A minibinder against the copper-binding protein CopC

The starting design was a 93-residue minibinder that laid two helices against CopC, a periplasmic copper homeostasis protein from Oxalobacteraceae.

Target sequence: MALLLTLASATGGAWAHAALQSASPAASAVLAKAPKEIRLSFNEAVEGPFSKIALSDAQHAAVALPAVQLDAKNPKVMTVAVPPLKPGTYQVQWSTMTRDGHKTKGQYSFQVK

Starting design: SAADDEEYNAEMGKYLKVLRAAREAIAKTKDPELKKEFKRVATDVIKFGQDLLNTYDEKGIEAFRELVAKSPKEIAYFAEQYPKIKEFLRENQ

Backbone model:
Amino acid sequence: MALLLTLASATGGAWAHAALQSASPAASAVLAKAPKEIRLSFNEAVEGPFSKIALSDAQHAAVALPAVQLDAKNPKVMTVAVPPLKPGTYQVQWSTMTRDGHKTKGQYSFQVK
Amino acid sequence: SAADDEEYNAEMGKYLKVLRAAREAIAKTKDPELKKEFKRVATDVIKFGQDLLNTYDEKGIEAFRELVAKSPKEIAYFAEQYPKIKEFLRENQ
């Protein structure tokens, strides 16, 4: 199905903004143990104070999270502590601000057994 | 909406510029009292910027505009004075 590749490569505007390189938990991951943190790595330095990570459960109820922090050694990485999670599917919604003031955002999900 | 997001991003960009300016001033200042004042500006910008971000996410563009109208005046004053501050710091490194 070539449609997905074409759509993914054709989205405009993203080239001027921070792009998510990797996540822990990874997108679509199925975890045996609930994670203690969410860790997002970007292709460039992010503005931590103006960035957010939100988490919701399968019923779309918000899971309260503290403010994100930048990794002390790497300003391309932001983290947030996660409270104990029950088994279930969770959606991560994230946003960050580029150096020129553009908001970059995305979402993905993971599952806890 | 896309139009609302563009307005939000443009406005937040102004606060990002002030924050960077304050951080540069902190880094280049030898005077402890000036450094303390620049740190207050950075703290104020972060706090107000987080309020703006949360207000936009939770209440939308109209509430955001209302909060922008209440922007602390010390932020605007620092931004206005920063070109002079930057020149002074460059000469007194």

On the binder's first helix, Met12 and Leu16 covered the target's Phe50 and Met97, while Arg23 formed a salt bridge with target Glu47. From the second helix, Ile46 rested on target Pro49, Leu53 lay against target Phe50 and Lys52, and Asp57 paired with target Lys52 and Lys103. All structures and effects on binding came from a prediction model and were plausible estimates at best, not measurements.

1. The replacement I46N put a polar amide where the binder's isoleucine had rested on target Pro49. The predicted effect was negative, and the starting design was retained. The mutant could not be placed reliably on the target, so a loss of nonpolar contact with the proline ring was only a possible explanation.

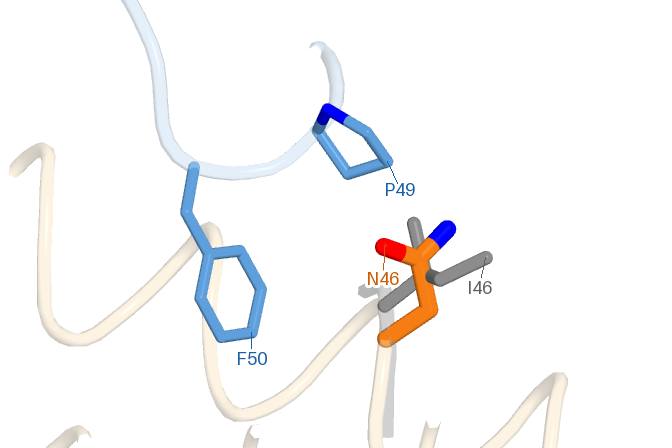
The I46N site, with the old side chain in gray, the new one in orange, and target Pro49 and Phe50 in blue. The close-ups each come from a single predicted structure, whose polar contacts are dashed; the text counts only contacts that most of the models share.

2. Binder Leu19, on the first helix, only grazed target Phe50 before the replacement L19K. Predicted binding was essentially unchanged, and leucine stayed. The lysine formed a salt bridge with target Glu47 while binder Arg23 lost its own, suggesting that one cation had merely taken over from another.

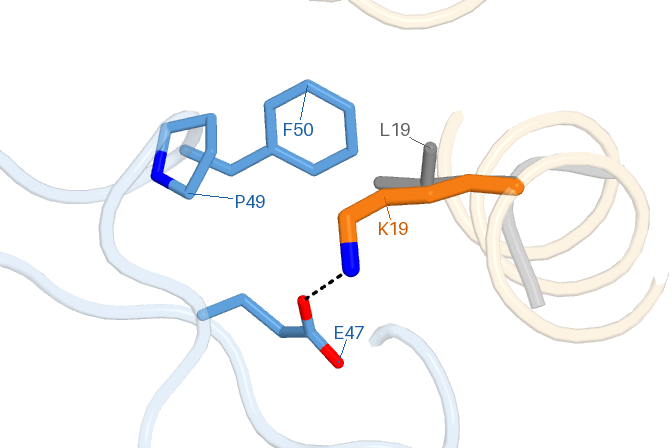
L19K near target Glu47, Pro49 and Phe50, with the old binder overlaid on the new pose.

3. In R20W, tryptophan replaced a first-helix arginine that had lain against target Arg99 and hydrogen-bonded to its backbone. This was predicted to improve binding, and the mutant became the best design so far. The indole touched target Arg99 and Glu47 and donated a hydrogen bond to the latter. These contacts, and the removal of a positive charge beside another, probably outweighed losses elsewhere: binder Asn9 gave up its hydrogen bond to the target Lys103 backbone, and binder Leu53 its contact with target Lys52.

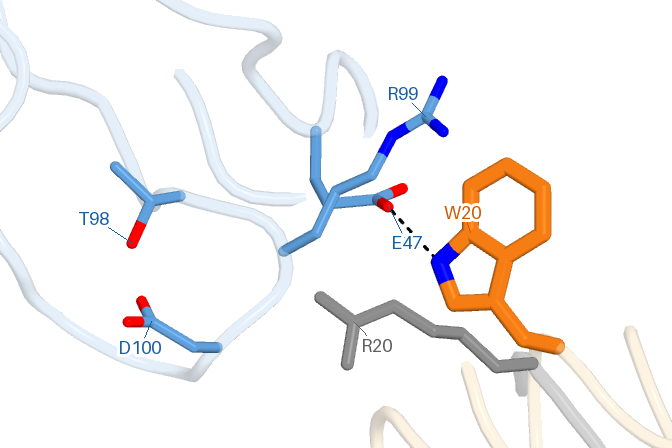
R20W with target Glu47, Thr98, Arg99 and Asp100.

4. The replacement L16M altered the centre of the interface, where the binder's leucine touched target Glu47, Phe50, Met97, Arg99 and Asp100. Its predicted effect was positive, and it was carried forward. Methionine kept the same neighbours, and binder Leu53 gained contact with target Lys103. A flexible, unbranched chain may have fitted this uneven surface more closely.

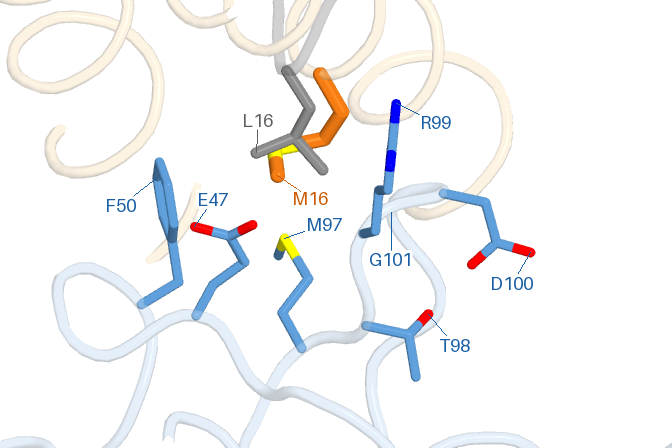
L16M among target residues including Glu47, Phe50, Met97, Arg99 and Asp100.

5. On the second helix, Y56W enlarged a residue that scarcely reached target Lys103. The predicted effect was neutral, so tyrosine remained. Tryptophan settled against the lysine and binder Leu53 reached target Met97, but the extra contact apparently counted for little.

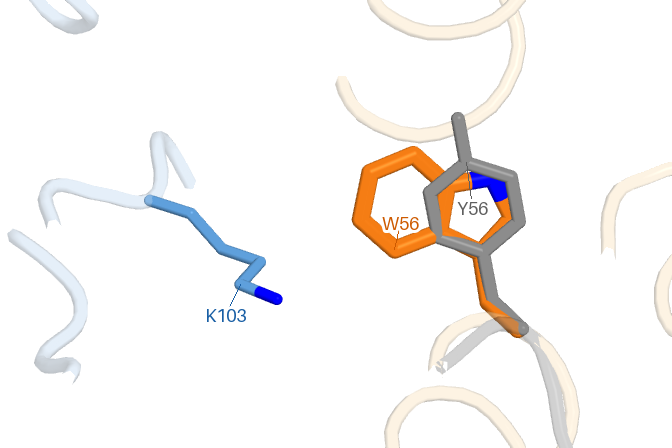
Y56W beside target Lys103, with the old binder superimposed on the new pose.

6. The replacement Y8F removed the hydroxyl from a first-helix ring that, at this stage, leaned on target Lys103. It was predicted to improve binding and joined R20W and L16M in the best design so far. Phenylalanine touched both target Met97 and Lys103, and a wholly nonpolar ring plausibly suited the methionine and the lysine's hydrocarbon stem.

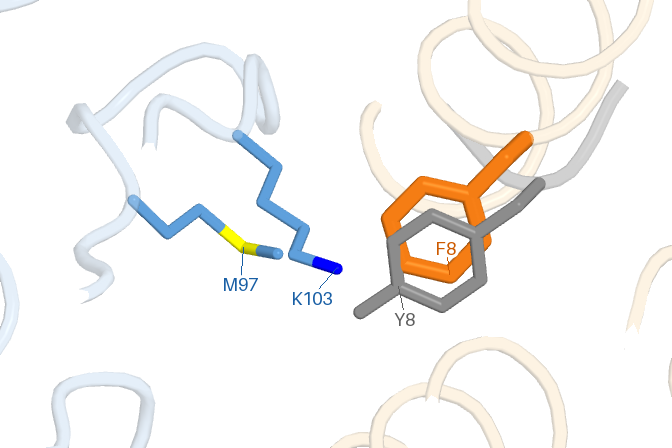
Y8F with target Met97 and Lys103.

7. Binder Gly13, in marginal contact with target Asp100 and Gly101, acquired a small side chain in G13S. The mutant was predicted neither to improve nor to impair binding and was set aside. Serine brushed the same residues just as lightly, apparently fitting without adding a useful interaction.

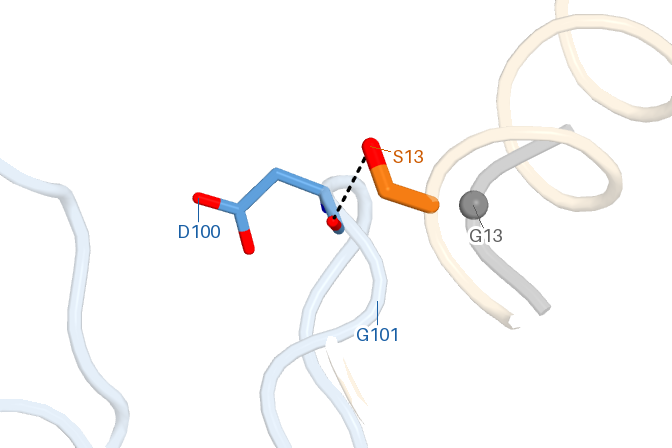
G13S next to target Asp100 and Gly101.

8. In the best design so far, binder Asn9 touched target His102 and was again hydrogen-bonded to the target Lys103 backbone. The replacement N9W was predicted to impair binding and was not kept. Tryptophan preserved the histidine contact but lost the hydrogen bond, for which its bulk seemed to offer no compensation.

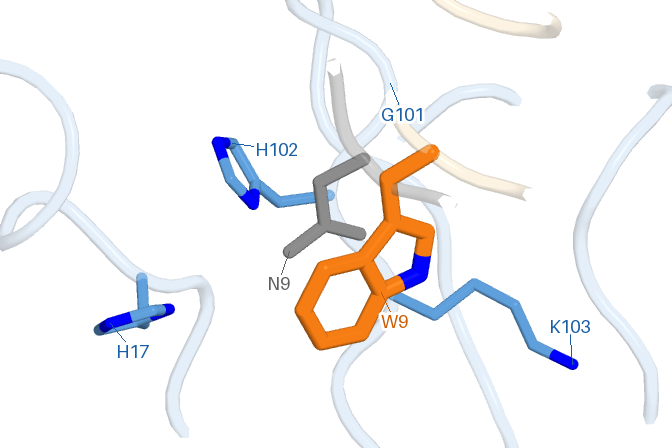
N9W with target His17, Gly101, His102 and Lys103.

9. With R23Y, a neutral aromatic residue replaced the first-helix arginine that paired with target Glu47. The predicted effect was strongly negative, and arginine was retained. Tyrosine made only glancing contact with target Glu47 and Pro49, which suggested that the carboxylate needed a positively charged partner.

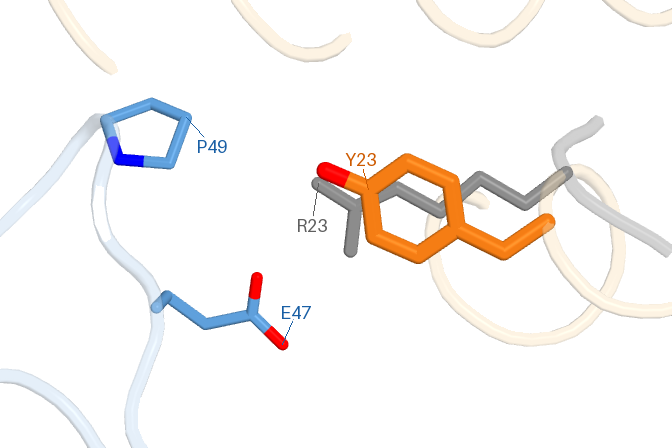
R23Y near target Glu47 and Pro49.

10. This mutant combined F8Y, M16R and L53K. Binder Phe8 had touched target Met97 and Lys103, binder Met16 the central patch around target Phe50 and Met97, and binder Leu53 the target's Phe50, Lys52 and Lys103. Together the replacements were predicted to impair binding severely, and none was kept. No dependable bound arrangement emerged. Positive charges on a nonpolar patch bordered by target Arg99 and lysines were a likely cause, although no single replacement could be blamed.

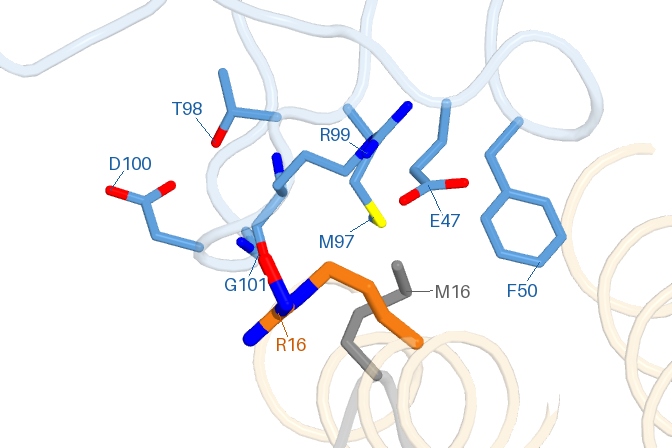
M16R amid target residues including Glu47, Phe50, Met97 and Arg99.

11. The replacement D5E lengthened an acidic first-helix residue that had no persistent contact with the target. Its predicted effect was negligible, and aspartate stayed. Glutamate likewise found no partner, as might be expected away from the interface.

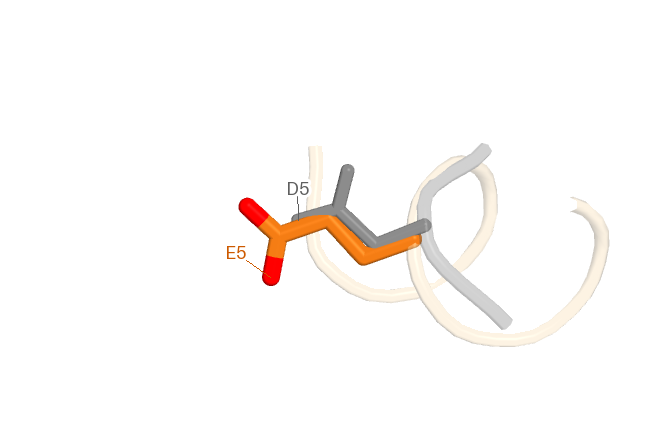
D5E, with no target residue near enough to be shown.

12. Binder Asn54, on the second helix, was hydrogen-bonded to target Lys52 before N54D gave it a charge. Predicted binding stayed about level, and the replacement was dropped. Aspartate formed a salt bridge with the lysine, but the added attraction may have been offset by the cost of stripping water from a charged group.

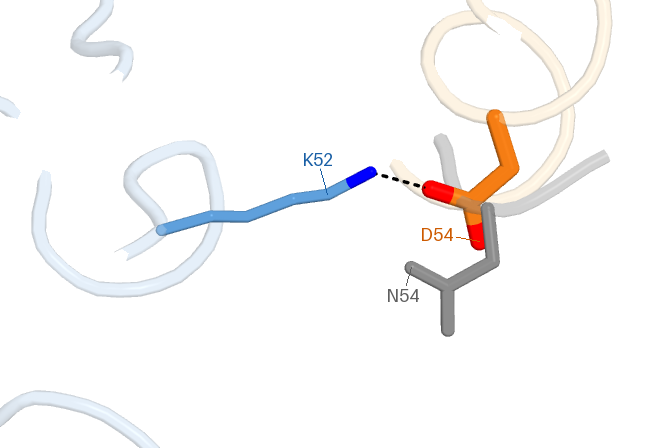
N54D beside target Lys52.

13. In L53I, an isomer replaced the binder leucine that lay against target Phe50, Lys52 and Lys103. The predicted effect was neutral, leaving leucine in place. Isoleucine touched target Phe50 and Met97, binder Leu19 and Ile46 closed onto that phenylalanine, and binder Met16 lost target Asp100. The gains and losses appeared to cancel.

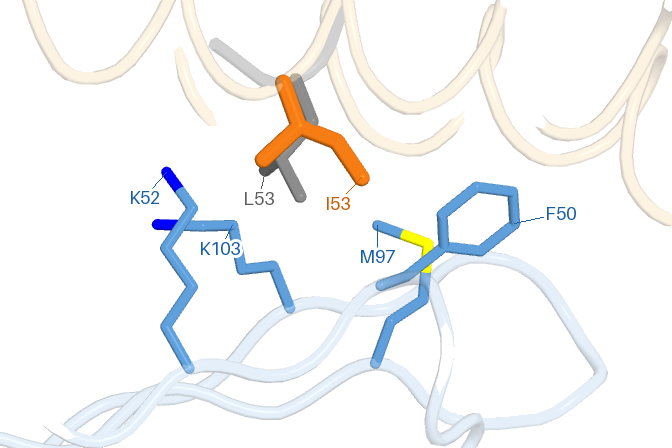
L53I with target Phe50, Lys52, Met97 and Lys103.

14. The replacement Q50L removed a second-helix glutamine that rested on target Phe50 and hydrogen-bonded to the backbone of target Pro49. It was predicted to impair binding, so glutamine remained. Leucine still met the phenylalanine, and binder Leu53 gained target Met97, but the hydrogen bond vanished, as did that from binder Asn9 to the target Lys103 backbone. Nonpolar contact seemed a poor substitute for these bonds.

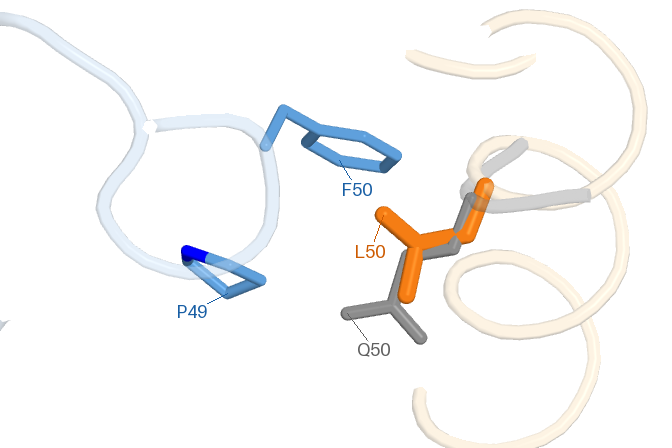
Q50L next to target Pro49 and Phe50.

15. With N9K, lysine replaced the binder asparagine that touched target His102 and bonded to the target Lys103 backbone. Little change in binding was predicted, and the mutant was not adopted. Lysine kept the histidine contact and formed a salt bridge with target Asp100, perhaps repaying the lost hydrogen bond as tryptophan had not. Elsewhere, binder Tyr56 gained target Lys103, binder Met16 lost target Asp100, and binder Asp57 lost its bridge to target Lys52.

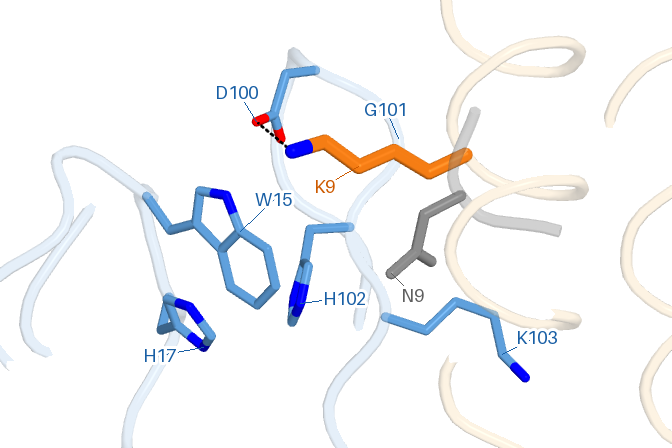
N9K among target residues including Asp100, Gly101, His102 and Lys103.

16. The replacement L19E introduced a carboxylate where the binder's leucine lightly touched target Glu47 and Phe50. A large negative effect was predicted, and leucine was kept. The new glutamate lay close to target Glu47, making repulsion between like charges the probable cause.

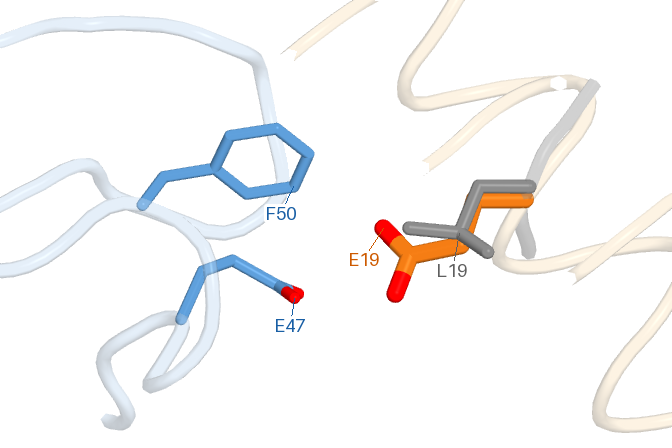
L19E with target Glu47 and Phe50.

17. In L19H, histidine replaced the same leucine at the fringe of target Glu47 and Phe50. The mutant was predicted to impair binding greatly and was discarded. Histidine made no lasting target contact, and although binder Ile46 gained target Phe50, binder Met16 lost target Arg99 and binder Arg23 lost its bridge to target Glu47. Unlike lysine at this position, a mostly uncharged histidine presumably could not take over that pairing.

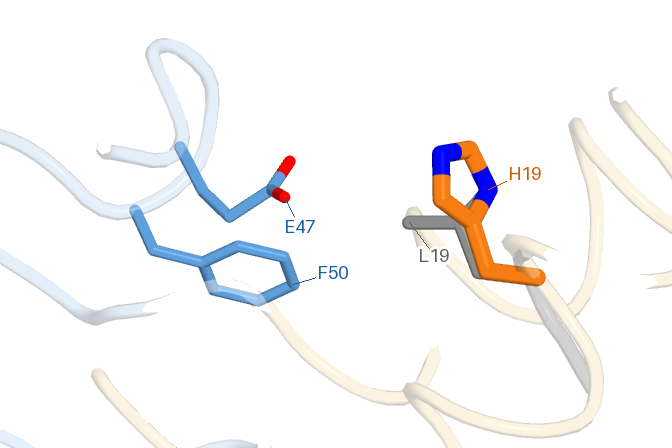
L19H with target Glu47 and Phe50.

18. The replacements G13S, G49M and Y56F were made together at binder positions that only skimmed the target: Gly13 near its Asp100 and Gly101, Gly49 near its Phe50, and Tyr56 near its Lys103. The predicted effect was positive, and all three were kept. Serine now hydrogen-bonded to the target Asp100 backbone, methionine lay against target Phe50, and binder Phe56 remained marginal. Binder Leu19 and Ile46 also met target Phe50, the isoleucine leaving target Pro49, while binder Met16 reached target Gly101. Fuller burial of target Phe50 was a plausible reason, but G13S alone had been neutral and the other two were never isolated, so the credit belonged to the combination.

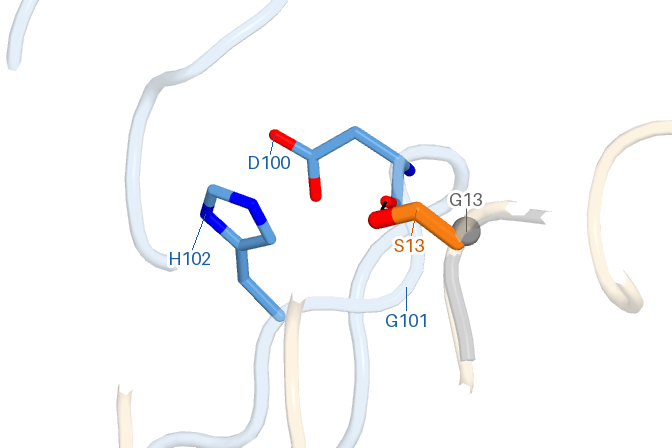
G13S with target Asp100, Gly101 and His102.

This last mutant, carrying Y8F, G13S, L16M, R20W, G49M and Y56F, was the best design overall. It was predicted to bind far better than the starting design, and its interface was modelled with confidence.

Final design: SAADDEEFNAEMSKYMKVLWAAREAIAKTKDPELKKEFKRVATDVIKFMQDLLNTFDEKGIEAFRELVAKSPKEIAYFAEQYPKIKEFLRENQ

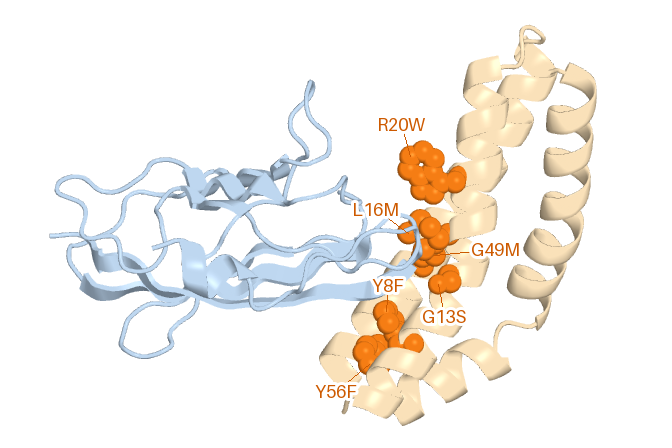
The final complex, with the target in pale blue, the binder in pale orange, and side chains that differ from the start as orange spheres.

The predictions favoured a binder that covered target Phe50 and Met97 with nonpolar side chains. Binder Phe8, Met12 and Met16 lay over the methionine, while binder Met16, Leu19, Ile46, Met49 and Leu53 surrounded the phenylalanine. Flexible methionine was preferred to leucine at binder position 16, and phenylalanine to tyrosine at position 8.

Around this core, the predictions favoured specific polar partners. Target Glu47 was served by a cation, binder Arg23, and by the indole of binder Trp20, which also lay against target Arg99. The amides of binder Asn9 and Gln50, joined by the hydroxyl of Ser13, bonded to the target backbone, while binder Asn54 and Asp57 met the target's lysines. Conservative replacements at binder positions 5, 53, 54 and 56 made little difference on their own. The changes to avoid were an acid or histidine at binder position 19, a polar amide at 46, uncompensated loss of the backbone hydrogen bonds or of the salt bridge to target Glu47, and probably positive charges within the nonpolar core.